User: The target is cytochrome B562 from Pasteurellaceae.

Target sequence: MTFSKSWKTGLFAVLAIAALSSGAATANLKDEMRTIASNATTALKTDSAPTFVAALQNLSNAAEQAKQFLPYSLHDQAKDSAAVLDYQSGLQQLIDVSAESITLAEQGDLAQAKKHAEKLIELRDAFHKKYK

Starting minibinder: SFLKRIIIRLIRRTDRMIERRQKRFRNLLRKINTAAAAAGLTGPVKGLVKALNEINSKIMDTLFAIVRFLQRLLRALS

Predicted starting complex, target first:
């Protein structure tokens, strides 16, 4: 490593942006969006509360992990920019709806849980269209 | 040049490692979530899943940092 002290400061800023901008980040985002869609479908199809809960936990995990995999359109944005925060907020909506739906299922109301979880398809599709 | 080619190969290998590791992590959490739900232990397991998410995020941050450093080095050689 031959770079100077000012390179350390630039490296930190670049690492924050660069960790969000690689080809692997784009590929991982696509995989997480597919996982979100697949688990939402599983949750809506199942008659098993344990299967419903597991599917939405998997969906929530994929959404949380996707927060670090920014699309190309946001590669040059600061971590605290409005665009990056909006991106993360869209993923947080998926997490929040999943948690609410799990609570309903754990209370024994799988039918209402599935009705609430239908919003996950809408949210995921809107998010995916906006951030591809 | 020979050095540029080595750096490109390292970038590609690291990208593949990131992708494989994330897939393996996703599969691990899927198994944990399935078992926890079947056993009625989703609440107690939440802390473990949160900790595993944080650990995986730190590992991924490190791997992305390696990729970004290699990409900057490649641009400096151009």
């Amino acid at each position: 490593m031959t770079f100077s002290k000012s390179w350390k400061t630039g490296l930190f800023a670049v690492l924050a942006i660069a960790a969000l901008s690689s080809g692997a980040a784009t590929a991982n985002l696509k995989d997480e969006m597919r996982t979100i869609a697949s688990n939402a479908t599983t949750a809506l199809k199942t008659d098993s509360a344990p299967t419903f809960v597991a599917a939405l936990q998997n969906l929530s995990n994929a959404a949380e992990q996707a927060k670090q995999f920014l699309p190309y359109s946001l590669h040059d944005q600061a971590k605290d920019s409005a665009a990056v925060l909006d991106y993360q907020s869209g993923l947080q909506q998926l997490i929040d709806v999943s948690a609410e739906s799990i609570t309903l299922a754990e209370q024994g109301d799988l039918a209402q849980a599935k009705k609430h979880a239908e919003k996950l398809i809408e949210l995921r599709d809107a998010f995916h269209k906006k951030y591809k | 040049s020979f050095l540029k080619r080595i750096i490109i190969r390292l970038i590609r290998r690291t990208d593949r490692m990131i992708e494989r590791r994330q897939k393996r992590f996703r599969n691990l959490l899927r198994k944990i979530n399935t078992a926890a739900a079947a056993a009625g232990l989703t609440g107690p397991v939440k802390g473990l899943v949160k900790a595993l998410n944080e650990i995986n995020s730190k590992i991924m941050d490190t791997l992305f940092a390696i990729v970004r450093f290699l990409q900057r080095l490649l641009r400096a050689l151009s």

All structures and binding changes here are computational predictions, not measurements. How does the binder mutant I18A stack up against the start?

Model: I18A is predicted to fall behind it. I18, on the binder's first helix, rests against target A24, and with alanine there the binder has no reliable pose. The larger side chain probably supplies useful nonpolar contact. The start remains the working design.

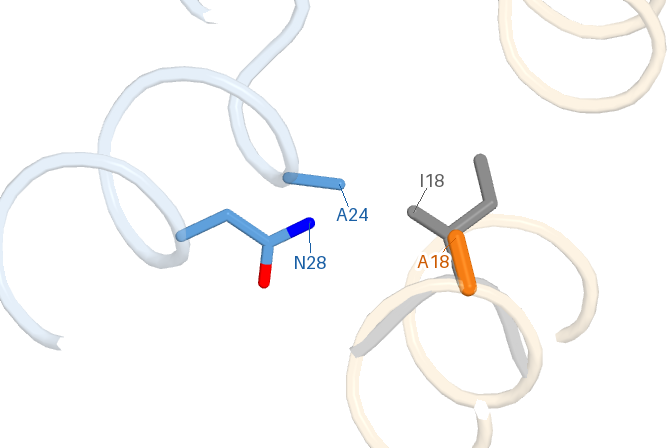
I18A overlaid on the earlier pose near target A24 and N28, with the old side chain gray, the new one orange and target residues blue. Here and below, any dashes link polar atoms that lie close in one sampled model; the description keeps to bonds found in a majority of the models.

User: Would F25H with R30Q be preferred over the working design?

Model: Yes, it is predicted to bind far better, and it becomes the working design. Binder F25 lies against target Q65, which H25 only grazes, while Q30 keeps R30's contact with target N58. Binder Q71 also gains contact with target S21. These modest changes do not explain so large a gain, and neither substitution can be credited alone.

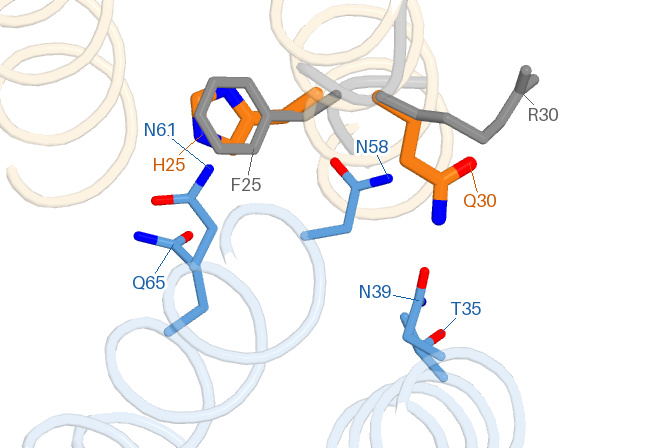
F25H and R30Q near target N58, N61 and Q65.

User: Does Q30N with F64D bind more tightly than that?

Model: No, predicted binding is far weaker, with no dependable pose. In the working design, Q30 meets target N58, and F64 on the second helix nestles against target A25 and F69. Shortening the amide side chain, trading the ring for a charge, or both could be responsible.

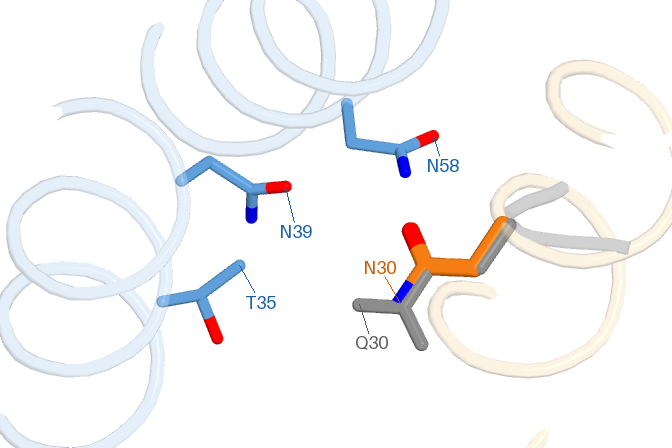
Q30N near target T35, N39 and N58.

User: How does Q22S with Q30L compare?

Model: It is predicted to trail far behind. Binder Q22 touches target N28 and F69 and hydrogen-bonds to E32 and Q65, all of which the short serine scarcely reaches. L30 still meets target N58, but the binder shifts, gaining a salt bridge from K46 to target E106 while losing contacts with target A27, A54 and Q57. Either substitution could carry the cost.

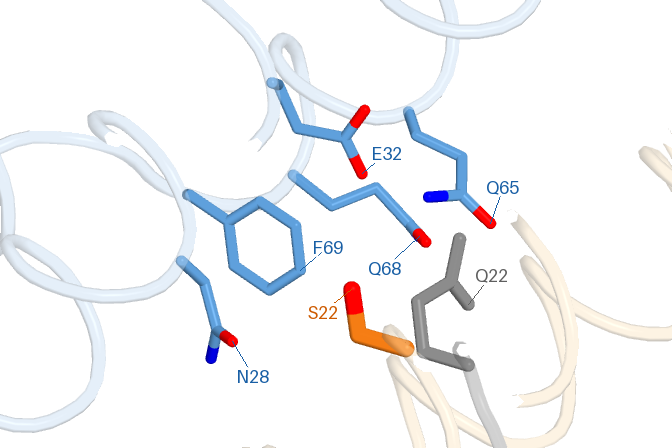
Q22S near target N28, E32, Q65 and F69.

User: Would F64E alone be preferred?

Model: No, the working design is predicted to bind far better. Glutamate loses the ring's contact with target A25 and hardly reaches F69. New contacts from binder Q71 and L74 to target I17 do not compensate, suggesting that the A25 and F69 patch needs a nonpolar partner.

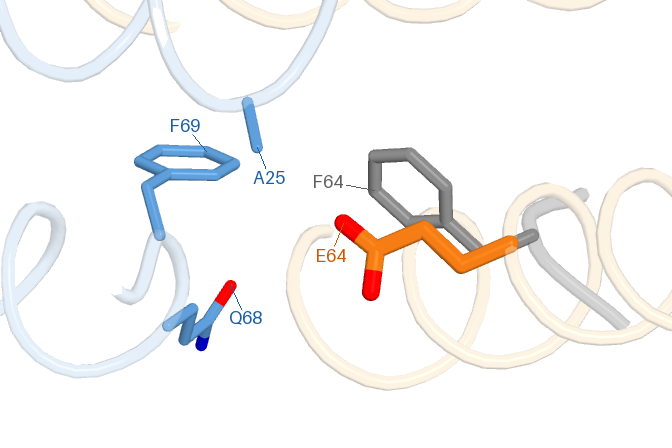
F64E near target A25, Q68 and F69.

User: Does A37Y tighten binding?

Model: No, computed binding is far weaker. Binder A37 tucks against target P50, V53 and A54. Tyrosine keeps only A54, and binder N33 loses its packing against target Q57. The ring is probably too bulky for this close approach.

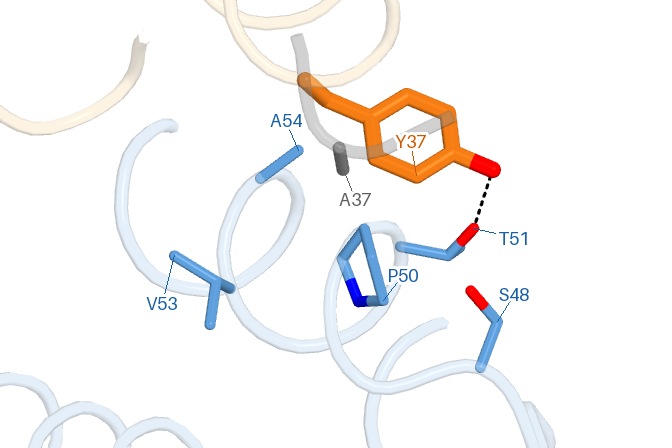
A37Y near target P50, V53 and A54.

User: Where does T42S with F64P stand?

Model: Far behind in the predictions, with no trustworthy pose. Binder T42 only skims target V53 and Q57, whereas F64 covers target A25 and F69. Proline removes that ring and can disrupt a helix, making it the likelier cause, though the pair does not isolate it.

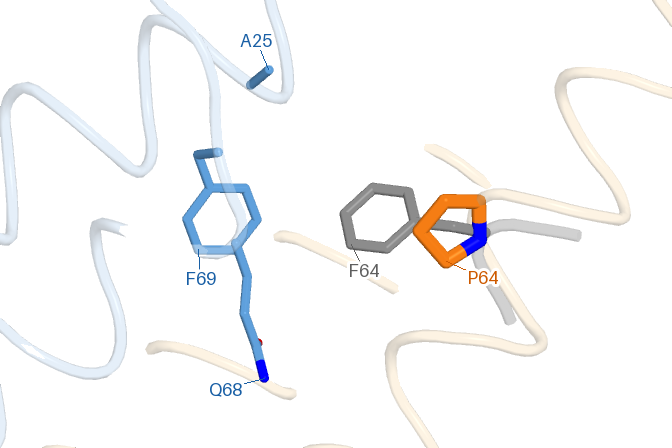
F64P near target A25, Q68 and F69.

User: Would Q22S with N33L be a better choice?

Model: No, the working design is expected to bind far better, and the mutant cannot be placed reliably. Two binder amides go at once: Q22, which hydrogen-bonds to target E32 and Q65, and N33, which lies against target Q57 and hydrogen-bonds to N58. Their shares of the loss cannot be separated.

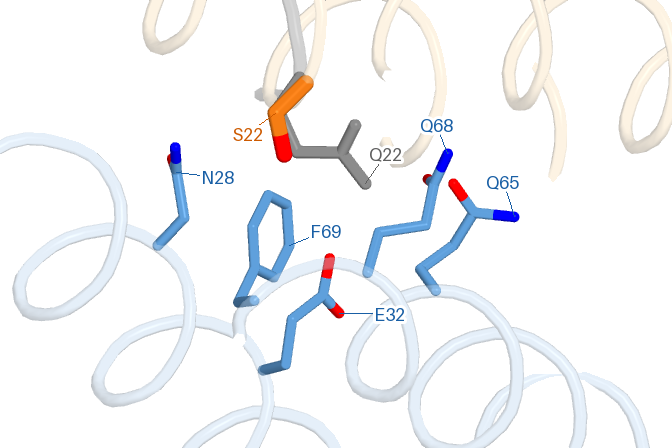
Q22S beside target N28, E32, Q65 and F69.

User: Does D15L with R26Y bind more tightly?

Model: No, modelled binding is far weaker, and the pose is uncertain. Binder D15 touches target A24, while R26 forms a salt bridge with target E32 and leans on T35. Tyrosine cannot replace that charge pairing, a plausible cost, although D15L may contribute too.

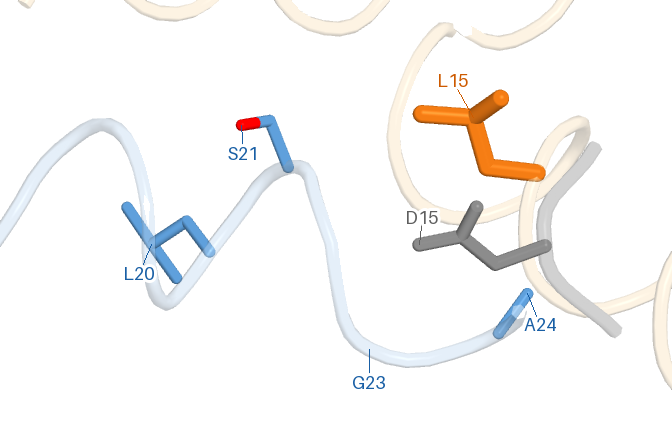
D15L overlaid on the earlier pose near target L20, S21 and A24.

User: How does N33R stack up?

Model: It is predicted to land far behind. Binder N33 fits against target Q57 and N58, whereas the arginine mutant has no convincing pose. A long, charged side chain may be hard to accommodate there.

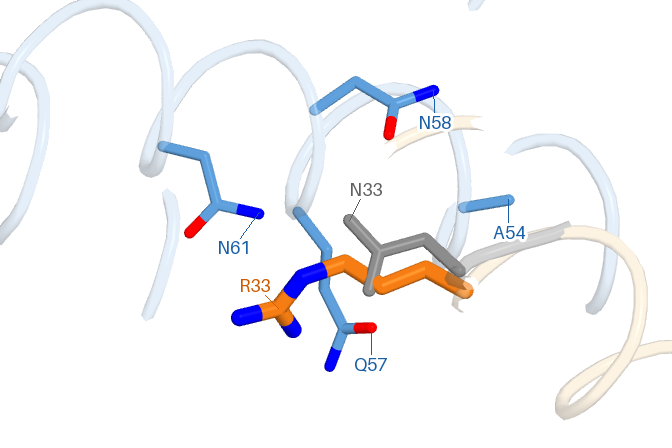
N33R overlaid on the earlier pose near target Q57 and N58.

User: Would A37V be preferred?

Model: No, the working design is predicted to bind better. Valine retains alanine's contacts with target P50, V53 and A54, but the binder moves. The penalty is smaller than for tyrosine, consistent with a site that has little spare room.

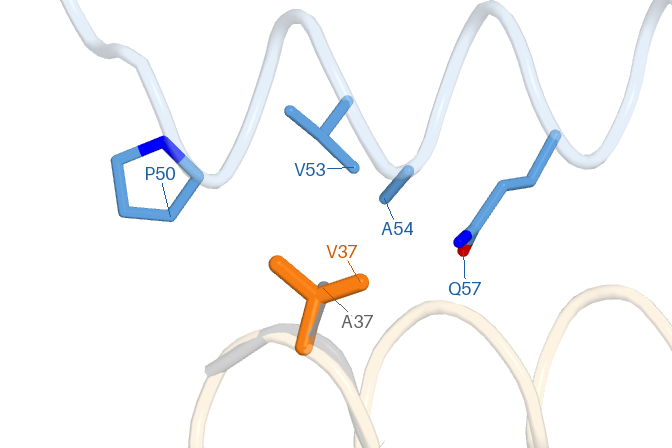
A37V near target P50, V53 and A54, with the earlier binder overlaid on the new pose.

User: Does Q71H strengthen binding?

Model: No, predicted binding is essentially unchanged. Binder Q71 hydrogen-bonds to both the side chain and backbone of target S21, which histidine merely brushes. Those bonds seem to add little, perhaps because water can replace them. The working design keeps Q71.

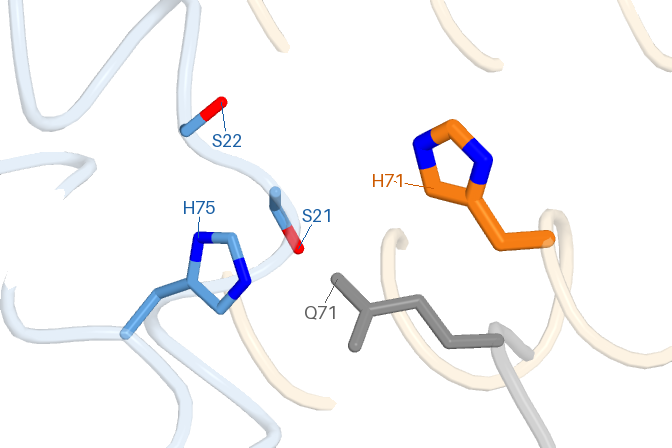
Q71H near target S21, S22 and H75.

User: How does N33A compare?

Model: Roughly level in predicted binding, so N33 stays. Alanine keeps the contact with target Q57 and gives up the hydrogen bond to N58. That bond appears dispensable, suggesting that arginine's problem is its bulk or charge.

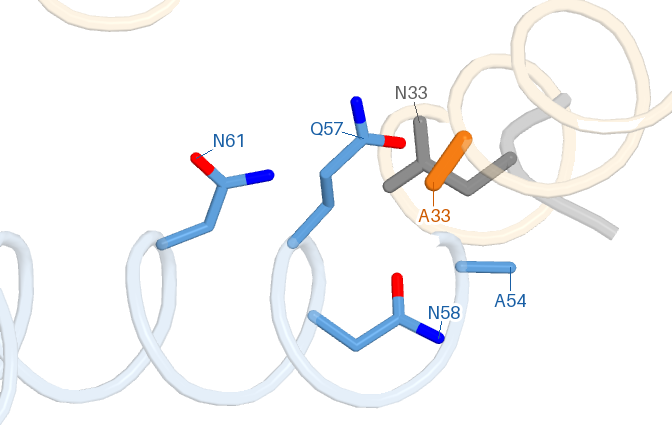
N33A near target A54, Q57 and N58.

User: Would L29I be preferred?

Model: Yes, it is predicted to bind better, and L29I joins the working design. Both side chains rest on target N61. Elsewhere, binder T42 gains a hydrogen bond to target E106, and binder N53 loses one to target Q65. Branching nearer the backbone may adjust the fit, but the contacts do not settle the reason.

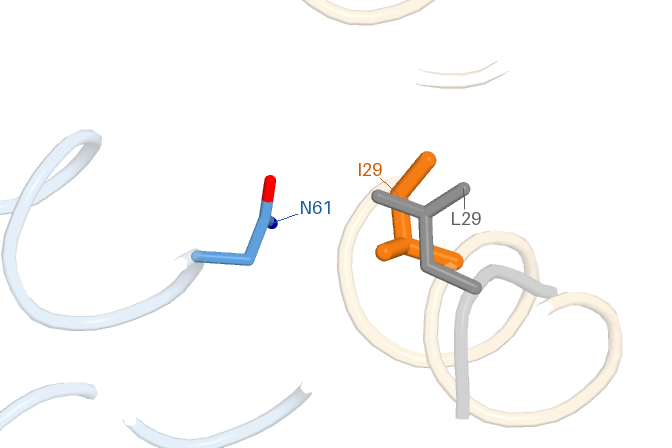
L29I beside target N61.

User: Does Q30L alone bind more tightly than this working design?

Model: No, predicted binding is far weaker. Leucine still meets target N58, but the binder repositions, losing T42's hydrogen bond to target E106 and F64's contact with target A25. Glutamine's amide probably suits these polar surroundings better. Q30L could therefore account for the earlier loss when paired with Q22S.

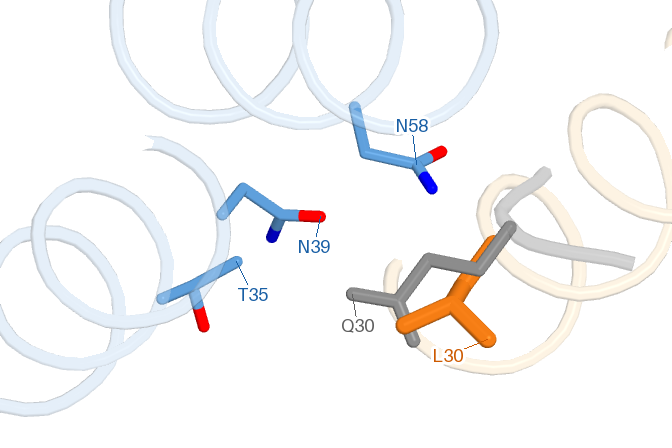
Q30L near target T35, N39 and N58.

User: How does I29H with L74V fare?

Model: It is computed to fall far behind, without a reliable pose. Binder I29 lies against target N61, and L74 against target I17. A polar ring may fit the first site poorly, or valine may be too short for the second.

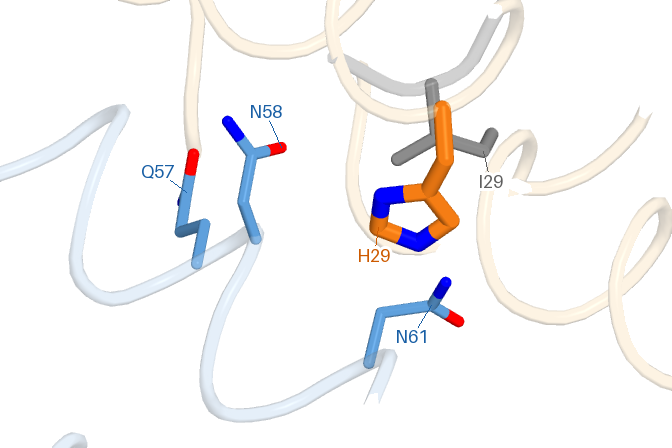
I29H near target Q57, N58 and N61.

User: Would T34I be favored?

Model: No, neither version is predicted to bind better, so T34 stays. Threonine only grazes target A54 and N58, while isoleucine settles against A54. Extra nonpolar contact at this fringe apparently adds little.

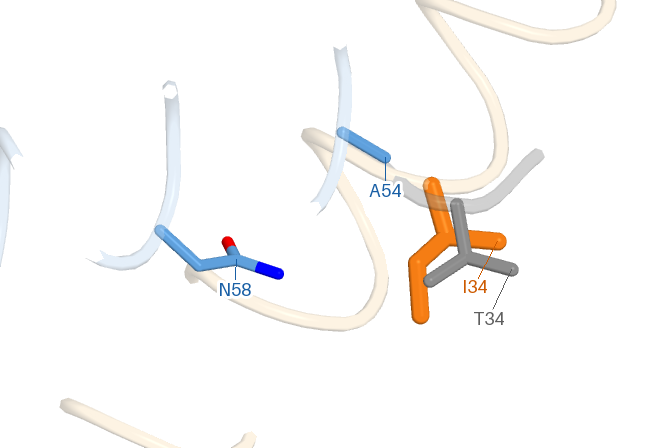
T34I near target A54 and N58.

User: Does V67T with Q71T bind more tightly?

Model: No, expected binding is about the same, and neither substitution is kept. Binder position 67 scarcely reaches target S21 either way, and T71 loses glutamine's hydrogen bond and packing there without finding a stable replacement. As with Q71H, this contact seems to matter little.

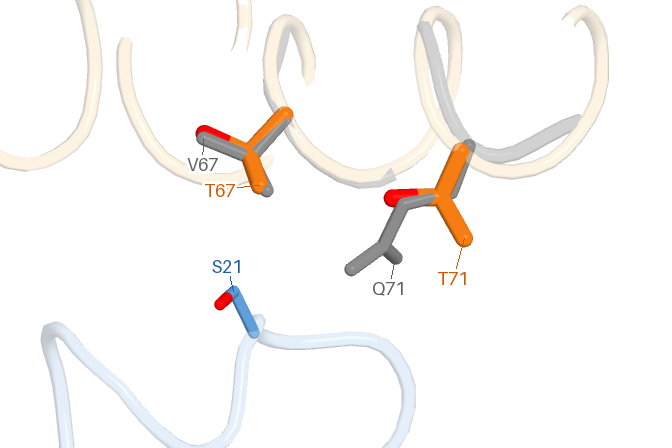
V67T and Q71T near target S21, with the earlier binder overlaid on the new pose.

User: Which design is best overall?

Model: The one carrying F25H, L29I and R30Q, which is predicted to bind far better than the start and has a confidently modelled interface.

Its sequence: SFLKRIIIRLIRRTDRMIERRQKRHRNLIQKINTAAAAAGLTGPVKGLVKALNEINSKIMDTLFAIVRFLQRLLRALS

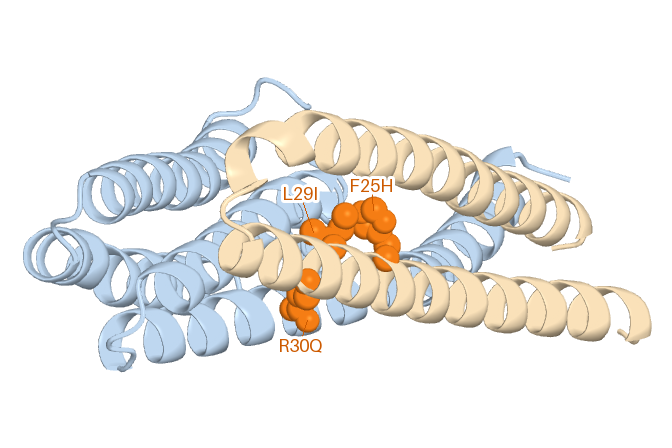
The whole final complex, with the target pale blue, the binder pale orange and side chains that differ from the start as orange spheres.

User: What does this target want from a binder?

Model: The predictions favor nonpolar side chains at binder I18, against target A24, and at binder F64, against target A25 and F69. Along the first helix, they prefer isoleucine to leucine at 29 against target N61, glutamine to leucine at 30 against target N58, and a small alanine at 37 against target P50 and A54. H25 is supported only together with Q30.

The modelled interface also holds a polar network. Binder R26 forms salt bridges with target D31 and E32, and binder Q22 hydrogen-bonds to target E32 and Q65. Binder T42, N53 and N56 hydrogen-bond to target E106, N61 and Q65, respectively. These seem worth keeping, though no single substitution establishes their value.

The predictions tolerate alanine at binder position 33, isoleucine at 34 and the loss of Q71's hydrogen bonds. They disfavor trimming I18 to alanine, placing leucine at 30 or arginine at 33, enlarging A37, and replacing F64 with an acidic side chain.